The binder covers a largely hydrophobic surface on a nuclear transport factor 2 family protein from Actinomycetes. Helices and loops of the target supply proline, phenylalanine, leucine and isoleucine side chains, bordered by polar groups that can form hydrogen bonds.

Target sequence: MTAITGSAQKIADEFVRAWLGGNIDEALSFVSEGIVCEAPNGRFEGLERYRQFLEPFTSTLISSSVIGVLGDDTHAATVYTTETPFAKDFRGIDYLTLENGKITHILSVFDLSPLIQAGGNPQH

The starting design is a helical minibinder of 72 residues: SVELIEKLPEELKEKVKEALKEGKNEEAYRIIEKKIEELKKEIKKVKNFKEYKEIAGKLFLLIVIFQMIQNQ

Modelled complex:
Amino acid sequence: MTAITGSAQKIADEFVRAWLGGNIDEALSFVSEGIVCEAPNGRFEGLERYRQFLEPFTSTLISSSVIGVLGDDTHAATVYTTETPFAKDFRGIDYLTLENGKITHILSVFDLSPLIQAGGNPQH
Amino acid sequence: SVELIEKLPEELKEKVKEALKEGKNEEAYRIIEKKIEELKKEIKKVKNFKEYKEIAGKLFLLIVIFQMIQNQ
Repeated sequence: MTAITGSAQKIADEFVRAWLGGNIDEALSFVSEGIVCEAPNGRFEGLERYRQFLEPFTSTLISSSVIGVLGDDTHAATVYTTETPFAKDFRGIDYLTLENGKITHILSVFDLSPLIQAGGNPQH
Repeated sequence: SVELIEKLPEELKEKVKEALKEGKNEEAYRIIEKKIEELKKEIKKVKNFKEYKEIAGKLFLLIVIFQMIQNQ
């Protein structure tokens, strides 16, 4: 019997709402110290590297919405949309693996093209 | 890679290319890191929401490009 039944979806919901809301420390409280995040812009291992991936993006958010959270006891997907200075509708999906109540792996999926085209100069 | 270097902001691009041509890879990374730190300092001085988000956007995009360069 697991200690957390239905827990990946519930934790994923709290996690995505925390970081979309700018509460990075709260979001990281759900994340294992051994976290591995794989994303279009790199592979980020450990809490510090993952924070460096996540926090700069969250600081850009003009608005955000959770489209959906789906999952079971071990895996979840969070689907979200954001408004940022570089895109009015920047969407992403995180596929989360949980172990012992903590997120241990994140596969982050988002369109890299608008980020690269802006080149650190978000005029559009 | 070379294609990612071309996506850097224009004011950094030539300096980074020059450092790489001289085999100074750590200096090339330091040039980018210095600009990132400058933007971090600049954003702390901003009081206007619109200006803050514009600088945050520049900072994020530069960080994304740098991370991709480092993971090549």

All structures and binding outcomes here are computed predictions, not experimental measurements. Each step makes one change to the reference, the best design so far.

## Step 1: G57N

Gly57, in the binder's fourth helix, only grazes target Thr60 and Pro85. With asparagine, predicted binding is greatly reduced, and the starting design remains the reference. The variant cannot be placed confidently, so the cause is unclear, though asparagine's poor fit in helices may contribute.

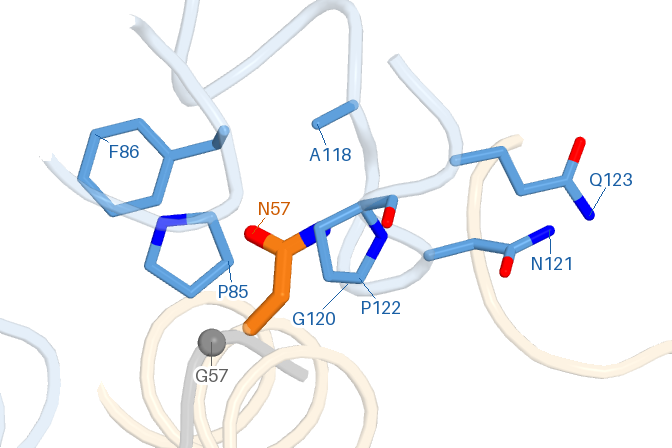
G57N laid onto the earlier pose, with the old residue gray, the new orange, and target residues including Pro85 and Phe86 blue. In every panel, a dashed line is a polar contact in that particular model; the discussion ignores those that don't recur across predictions.

## Step 2: K7A

Lys7, in the binder's first helix, rests against target Ile116. Alanine is predicted to improve binding, and K7A is carried forward. Ala7 keeps the contact while the pose shifts, bringing binder Leu4 onto target Leu112 and Ile116 at the cost of some fourth-helix contacts. A small nonpolar side chain probably suits this hydrophobic spot.

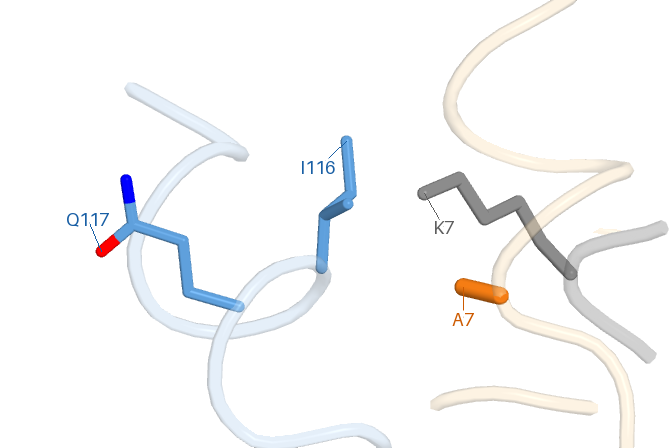
K7A beside target Ile116 and Gln117.

## Step 3: N71Y

Binder Asn71 touches target Phe44 and hydrogen-bonds to Arg49. Tyrosine leaves predicted binding essentially unchanged and is not kept. It lies against both residues and hydrogen-bonds to target Gln52 and, backbone to backbone, Arg43. Binder Gln70 loses its bond to Arg49, so gains and losses may cancel.

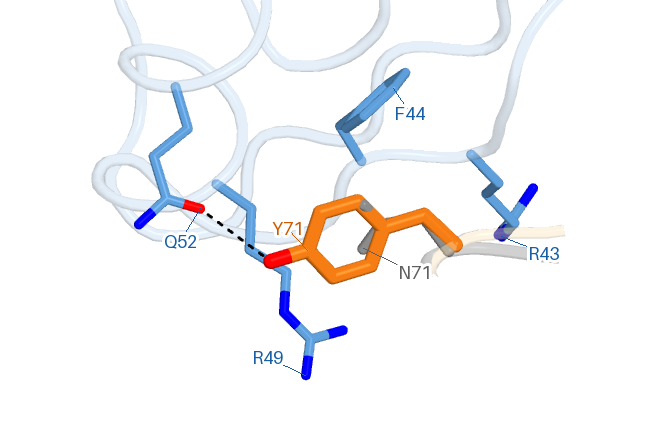
N71Y with target Arg43, Phe44, Arg49 and Gln52.

## Step 4: V64A

Binder Val64 nestles among target Asn41, Leu112 and Leu115, with a backbone hydrogen bond to Asn41. Predicted affinity falls sharply with alanine, so valine stays. No reliable pose emerges, but removing two methyl groups plausibly leaves a gap beside the leucines.

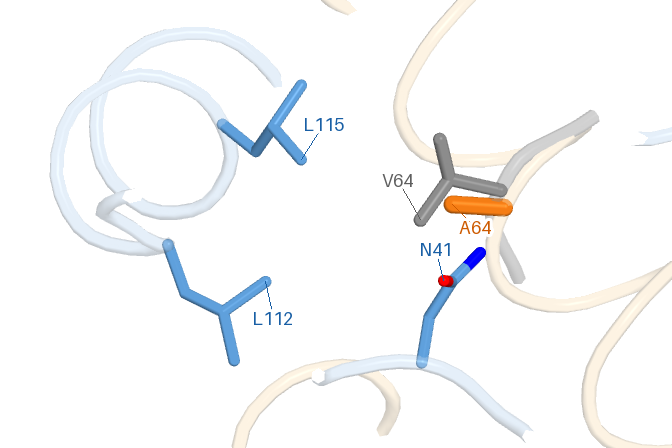
V64A among target Asn41, Leu112 and Leu115.

## Step 5: Q67K

Binder Gln67 contacts target Phe44 and hydrogen-bonds to Asn41 and the backbone of Gln52. The lysine variant is expected to be a much weaker binder and is dropped. Its placement is uncertain. An amide both donates and accepts hydrogen bonds, whereas lysine only donates and adds a charge, which may not suit this site.

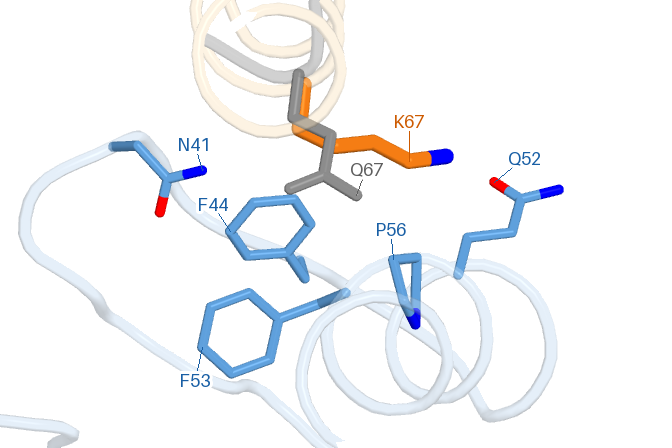
Q67K laid onto the earlier pose, near target Asn41, Phe44 and Gln52.

## Step 6: K58H

Binder Lys58 lies against target Gly120, their backbones hydrogen-bonded, and also bonds to Asn121. Histidine is predicted to impair binding, so the reference stands. His58 merely brushes target Ala118 and Gly119, and binder Gln70 and Asn71 lose their bonds to target Arg49. Histidine may lack the reach needed here.

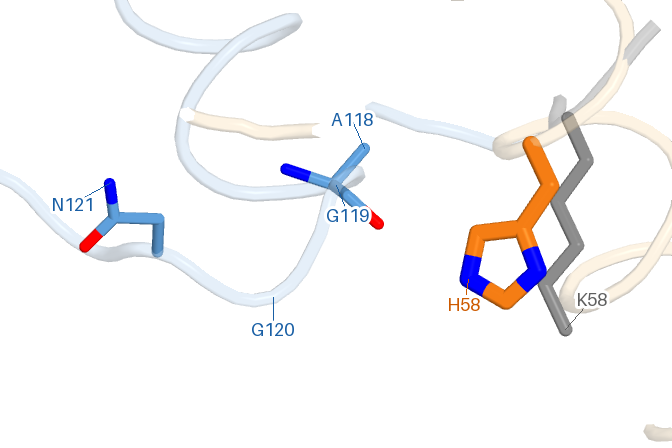
K58H beside target Ala118 through Asn121.

## Step 7: I63L

Binder Ile63 sits against target Pro56. With leucine, the design is predicted to bind far more weakly, and isoleucine is retained. There is no trustworthy pose to inspect. Because the two residues are isomers, the position of the branch probably matters beyond hydrophobicity alone.

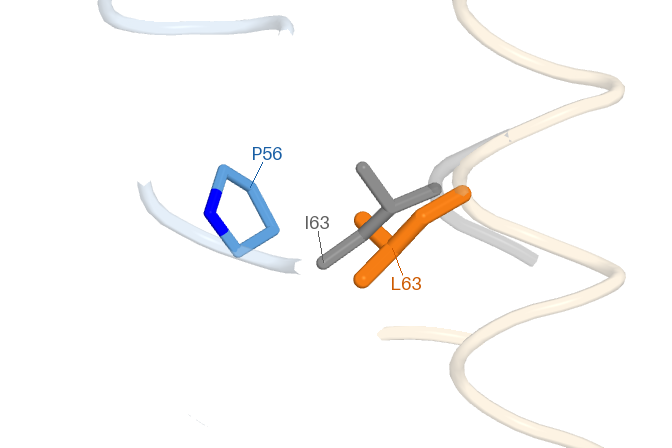
I63L next to target Pro56.

## Step 8: F60Y

Binder Phe60 is surrounded by target Pro56, Phe57, Thr60, Phe86 and Leu115. Predicted affinity rises greatly with tyrosine, and F60Y joins the reference. The ring keeps the same partners, while binder Ala56 and Val64 lose touch with target Pro85 and Leu115, respectively. The hydroxyl may fill the site better, but no new hydrogen bond appears, and the contacts do not explain the gain.

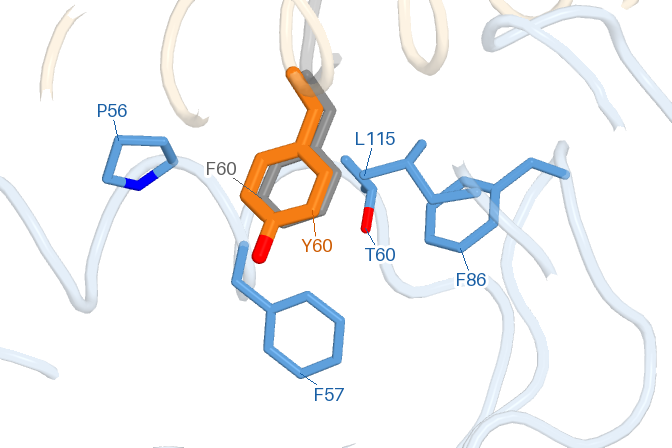
F60Y among target Pro56, Phe57, Thr60, Phe86 and Leu115.

## Step 9: Y52K

Binder Tyr52 hydrogen-bonds to the backbone of target Ser59. Predicted binding is improved with lysine, and Y52K is kept. Lys52 has no lasting target contact, but its neighbour Lys53 now meets target Thr60 and bonds to the backbones of target Ser59 and Leu61. Some contacts elsewhere disappear, so the benefit may come from better seating of Lys53.

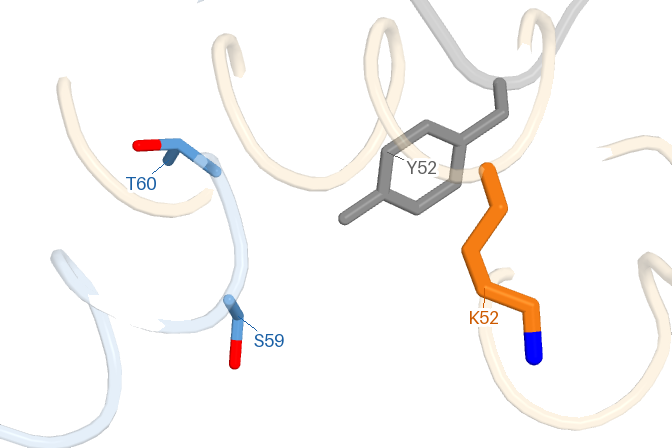
Y52K near target Ser59 and Thr60.

## Step 10: A7N

Binder Ala7 touches target Ile116. The asparagine variant is predicted to bind more weakly and is set aside. Asn7 still reaches Ile116, but binder Leu4 and Leu61 no longer do, and Val64 trades target Leu112 for Asn41. A larger, polar residue seems to disturb the surrounding packing.

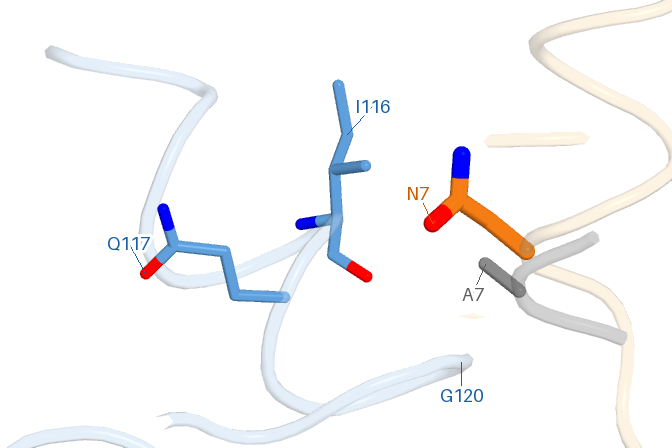
A7N with target Ile116, Gln117 and Gly120.

## Step 11: K53R

Binder Lys53 runs along target Thr60, Leu61 and Ile62, bonding to the Ser59 and Leu61 backbones. Arginine is predicted to impair binding severely, so lysine stays. Arg53 still touches Thr60 and Ile62 but makes neither hydrogen bond. Its flat guanidinium group probably cannot fit where lysine's compact tip does, despite sharing its charge.

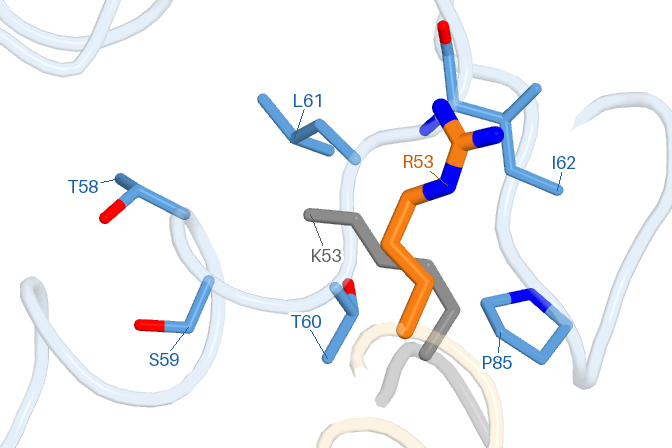
K53R along target Ser59, Thr60, Leu61 and Ile62.

## Step 12: E3L

Binder Glu3 leans on target Ile116. With leucine, predicted affinity falls steeply, and the change is discarded. Leu3 finds no stable partner, and binder Leu61 and Val64 part from target Ile116 and Leu112, respectively. The change may unsettle how both helices meet this patch.

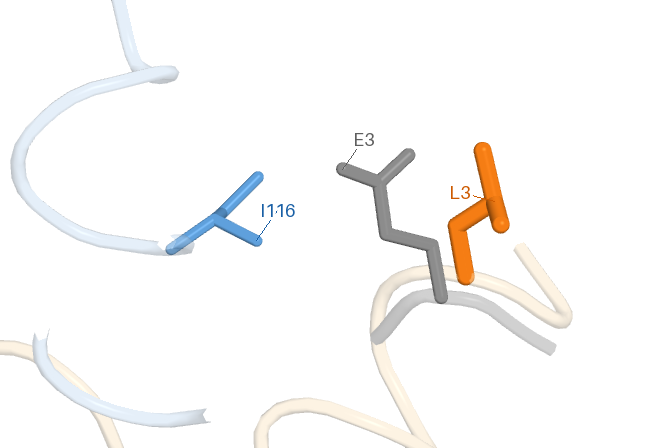
E3L near target Ile116.

## Step 13: A7K

This change returns binder Ala7, which contacts target Ile116, to the original lysine. Predicted binding is reduced, so alanine remains. Lys7 keeps the contact and binder Met68 gains one with Ile116, but binder Leu61 moves from Ile116 to target Phe86, and Val64 leaves target Leu112. This again suggests that a small residue allows better packing nearby.

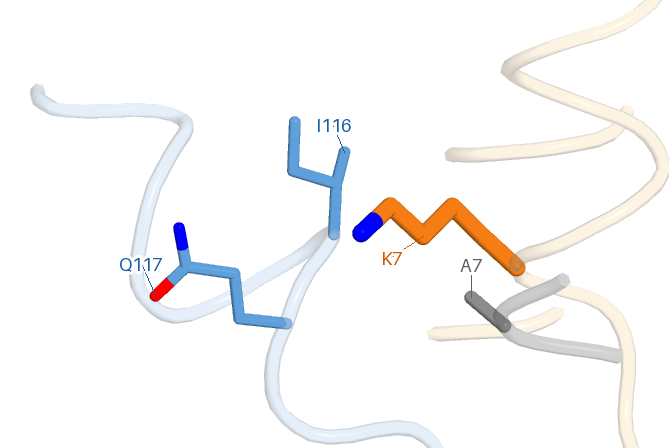
A7K beside target Ile116 and Gln117.

## Step 14: L4K

Binder Leu4 also lies on target Ile116. The lysine variant is expected to be a weaker binder and is not adopted. Lys4 makes no consistent contact, and binder Leu61 also loses Ile116, although Ala7 gains a backbone bond to target Gly120. A charged side chain is likely a poor cover for isoleucine.

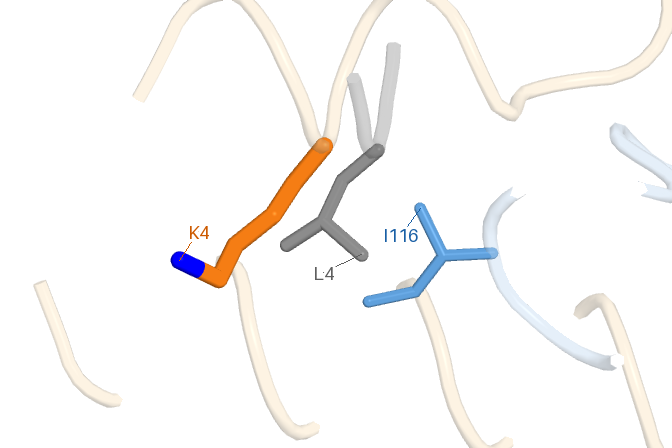
L4K next to target Ile116.

## Step 15: E54F

Binder Glu54 only skims target Pro85. Predicted affinity falls with phenylalanine, leaving the reference as it is. The ring reaches target Pro122 and His124, and other contacts form nearby, but binder Phe49 and Lys53 lose target Ile62, and Leu4 loses target Ile116. Engaging the target's tail may draw the binder from more useful packing.

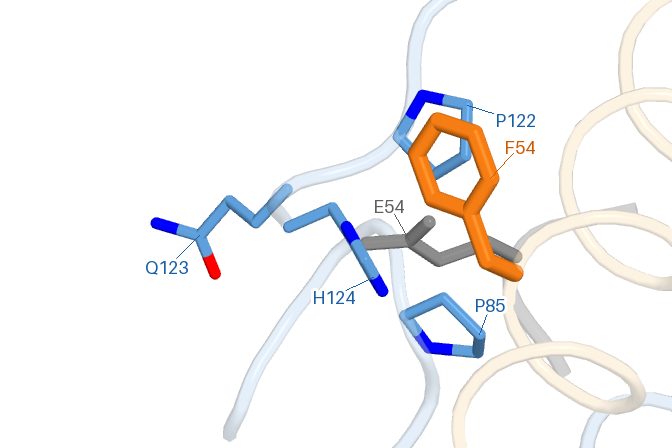
E54F with target Pro85, Pro122 and His124.

## Step 16: G57H

Binder Gly57 has only marginal contact with target Thr60, Pro85 and Leu115. Predicted binding is about the same with histidine, so glycine stays. His57 meets target Pro85, Phe86, Gly120 and Asn121 and bonds to the Gly119 backbone, perhaps offset by binder Lys53 and Leu61 losing target Ile62 and Ile116, respectively. Size alone therefore seems unlikely to explain the asparagine result, although the reference has since changed.

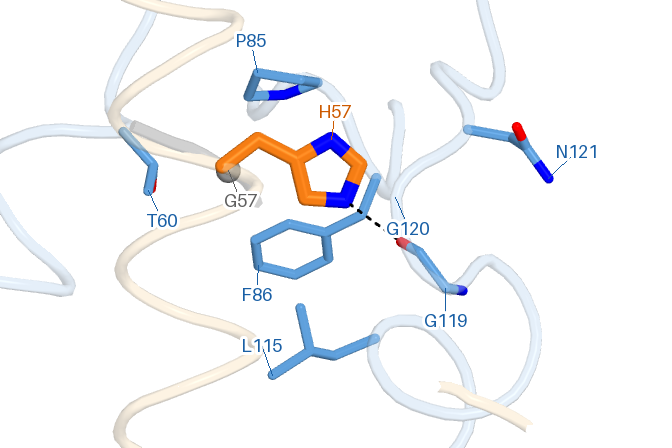
G57H among target Pro85, Phe86, Gly119, Gly120 and Asn121.

## Step 17: E3D

Binder Glu3, resting on target Ile116, is shortened by one methylene group. The variant is predicted to bind more weakly and is dropped. Asp3 holds no steady contact, and binder Val2 meets Ile116 instead. Negative charge alone appears insufficient, and reach may matter.

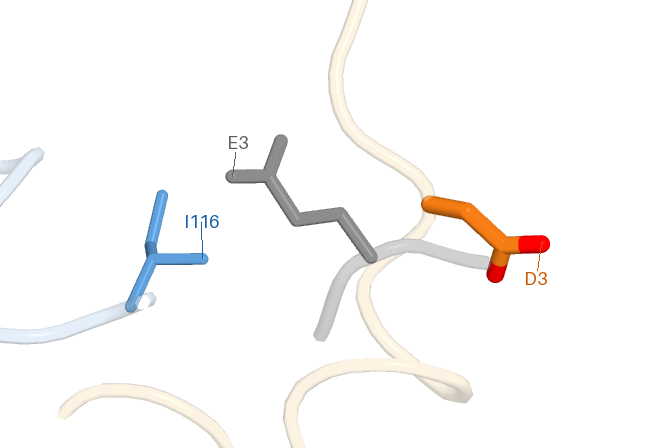
E3D beside target Ile116.

## Step 18: E3H

Histidine now replaces binder Glu3 at its contact with target Ile116. Predicted binding is reduced, and glutamate is retained. Like leucine and aspartate, histidine fails to settle against the target, suggesting that glutamate's length and flexibility suit this position.

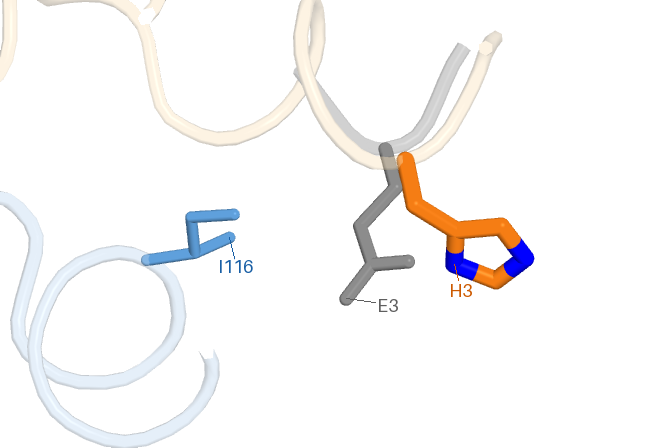
E3H near target Ile116.

## What the predictions favor

The best design carries K7A+Y52K+F60Y and is predicted to bind far more tightly than the start, with a confidently modelled interface.

Final sequence: SVELIEALPEELKEKVKEALKEGKNEEAYRIIEKKIEELKKEIKKVKNFKEKKEIAGKLYLLIVIFQMIQNQ

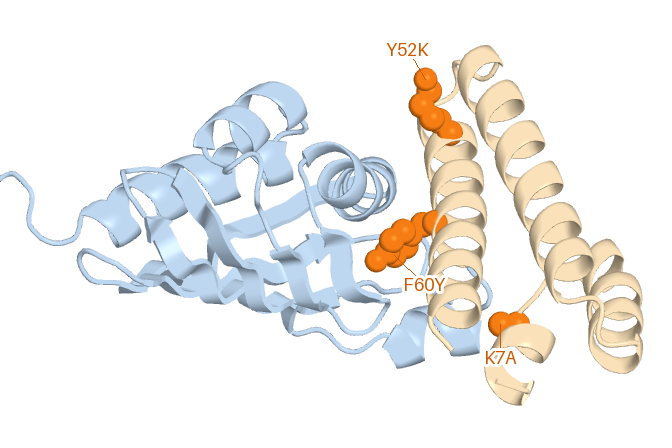
The final complex, with the target pale blue, the binder pale orange, and the side chains from K7A+Y52K+F60Y as orange spheres.

The predictions favor a hydrophobic centre on the binder's fourth helix: Tyr60 among target Pro56, Phe57, Thr60, Phe86 and Leu115, with beta-branched Ile63 on target Pro56 and Val64 on target Leu112 and Leu115. Binder Phe49, Ala56, Leu61 and Met68 extend the packing. Two polar anchors flank it, Lys53 bonding to the target backbone at Ser59 and Leu61, and Gln67 to target Asn41. Lysine is preferred to tyrosine at binder position 52, probably indirectly. On the first helix, long Glu3, hydrophobic Leu4 and small Ala7 together cover target Ile116.

The predictions disfavor larger polar residues at binder position 7, lysine at 4, asparagine at 57, phenylalanine at 54, histidine at 58 and every tested replacement of Glu3. Even modest substitutions at 53, 63, 64 and 67 carry large predicted costs, while extra contacts at the rim bring no predicted gain in the variants that give up existing ones to make them.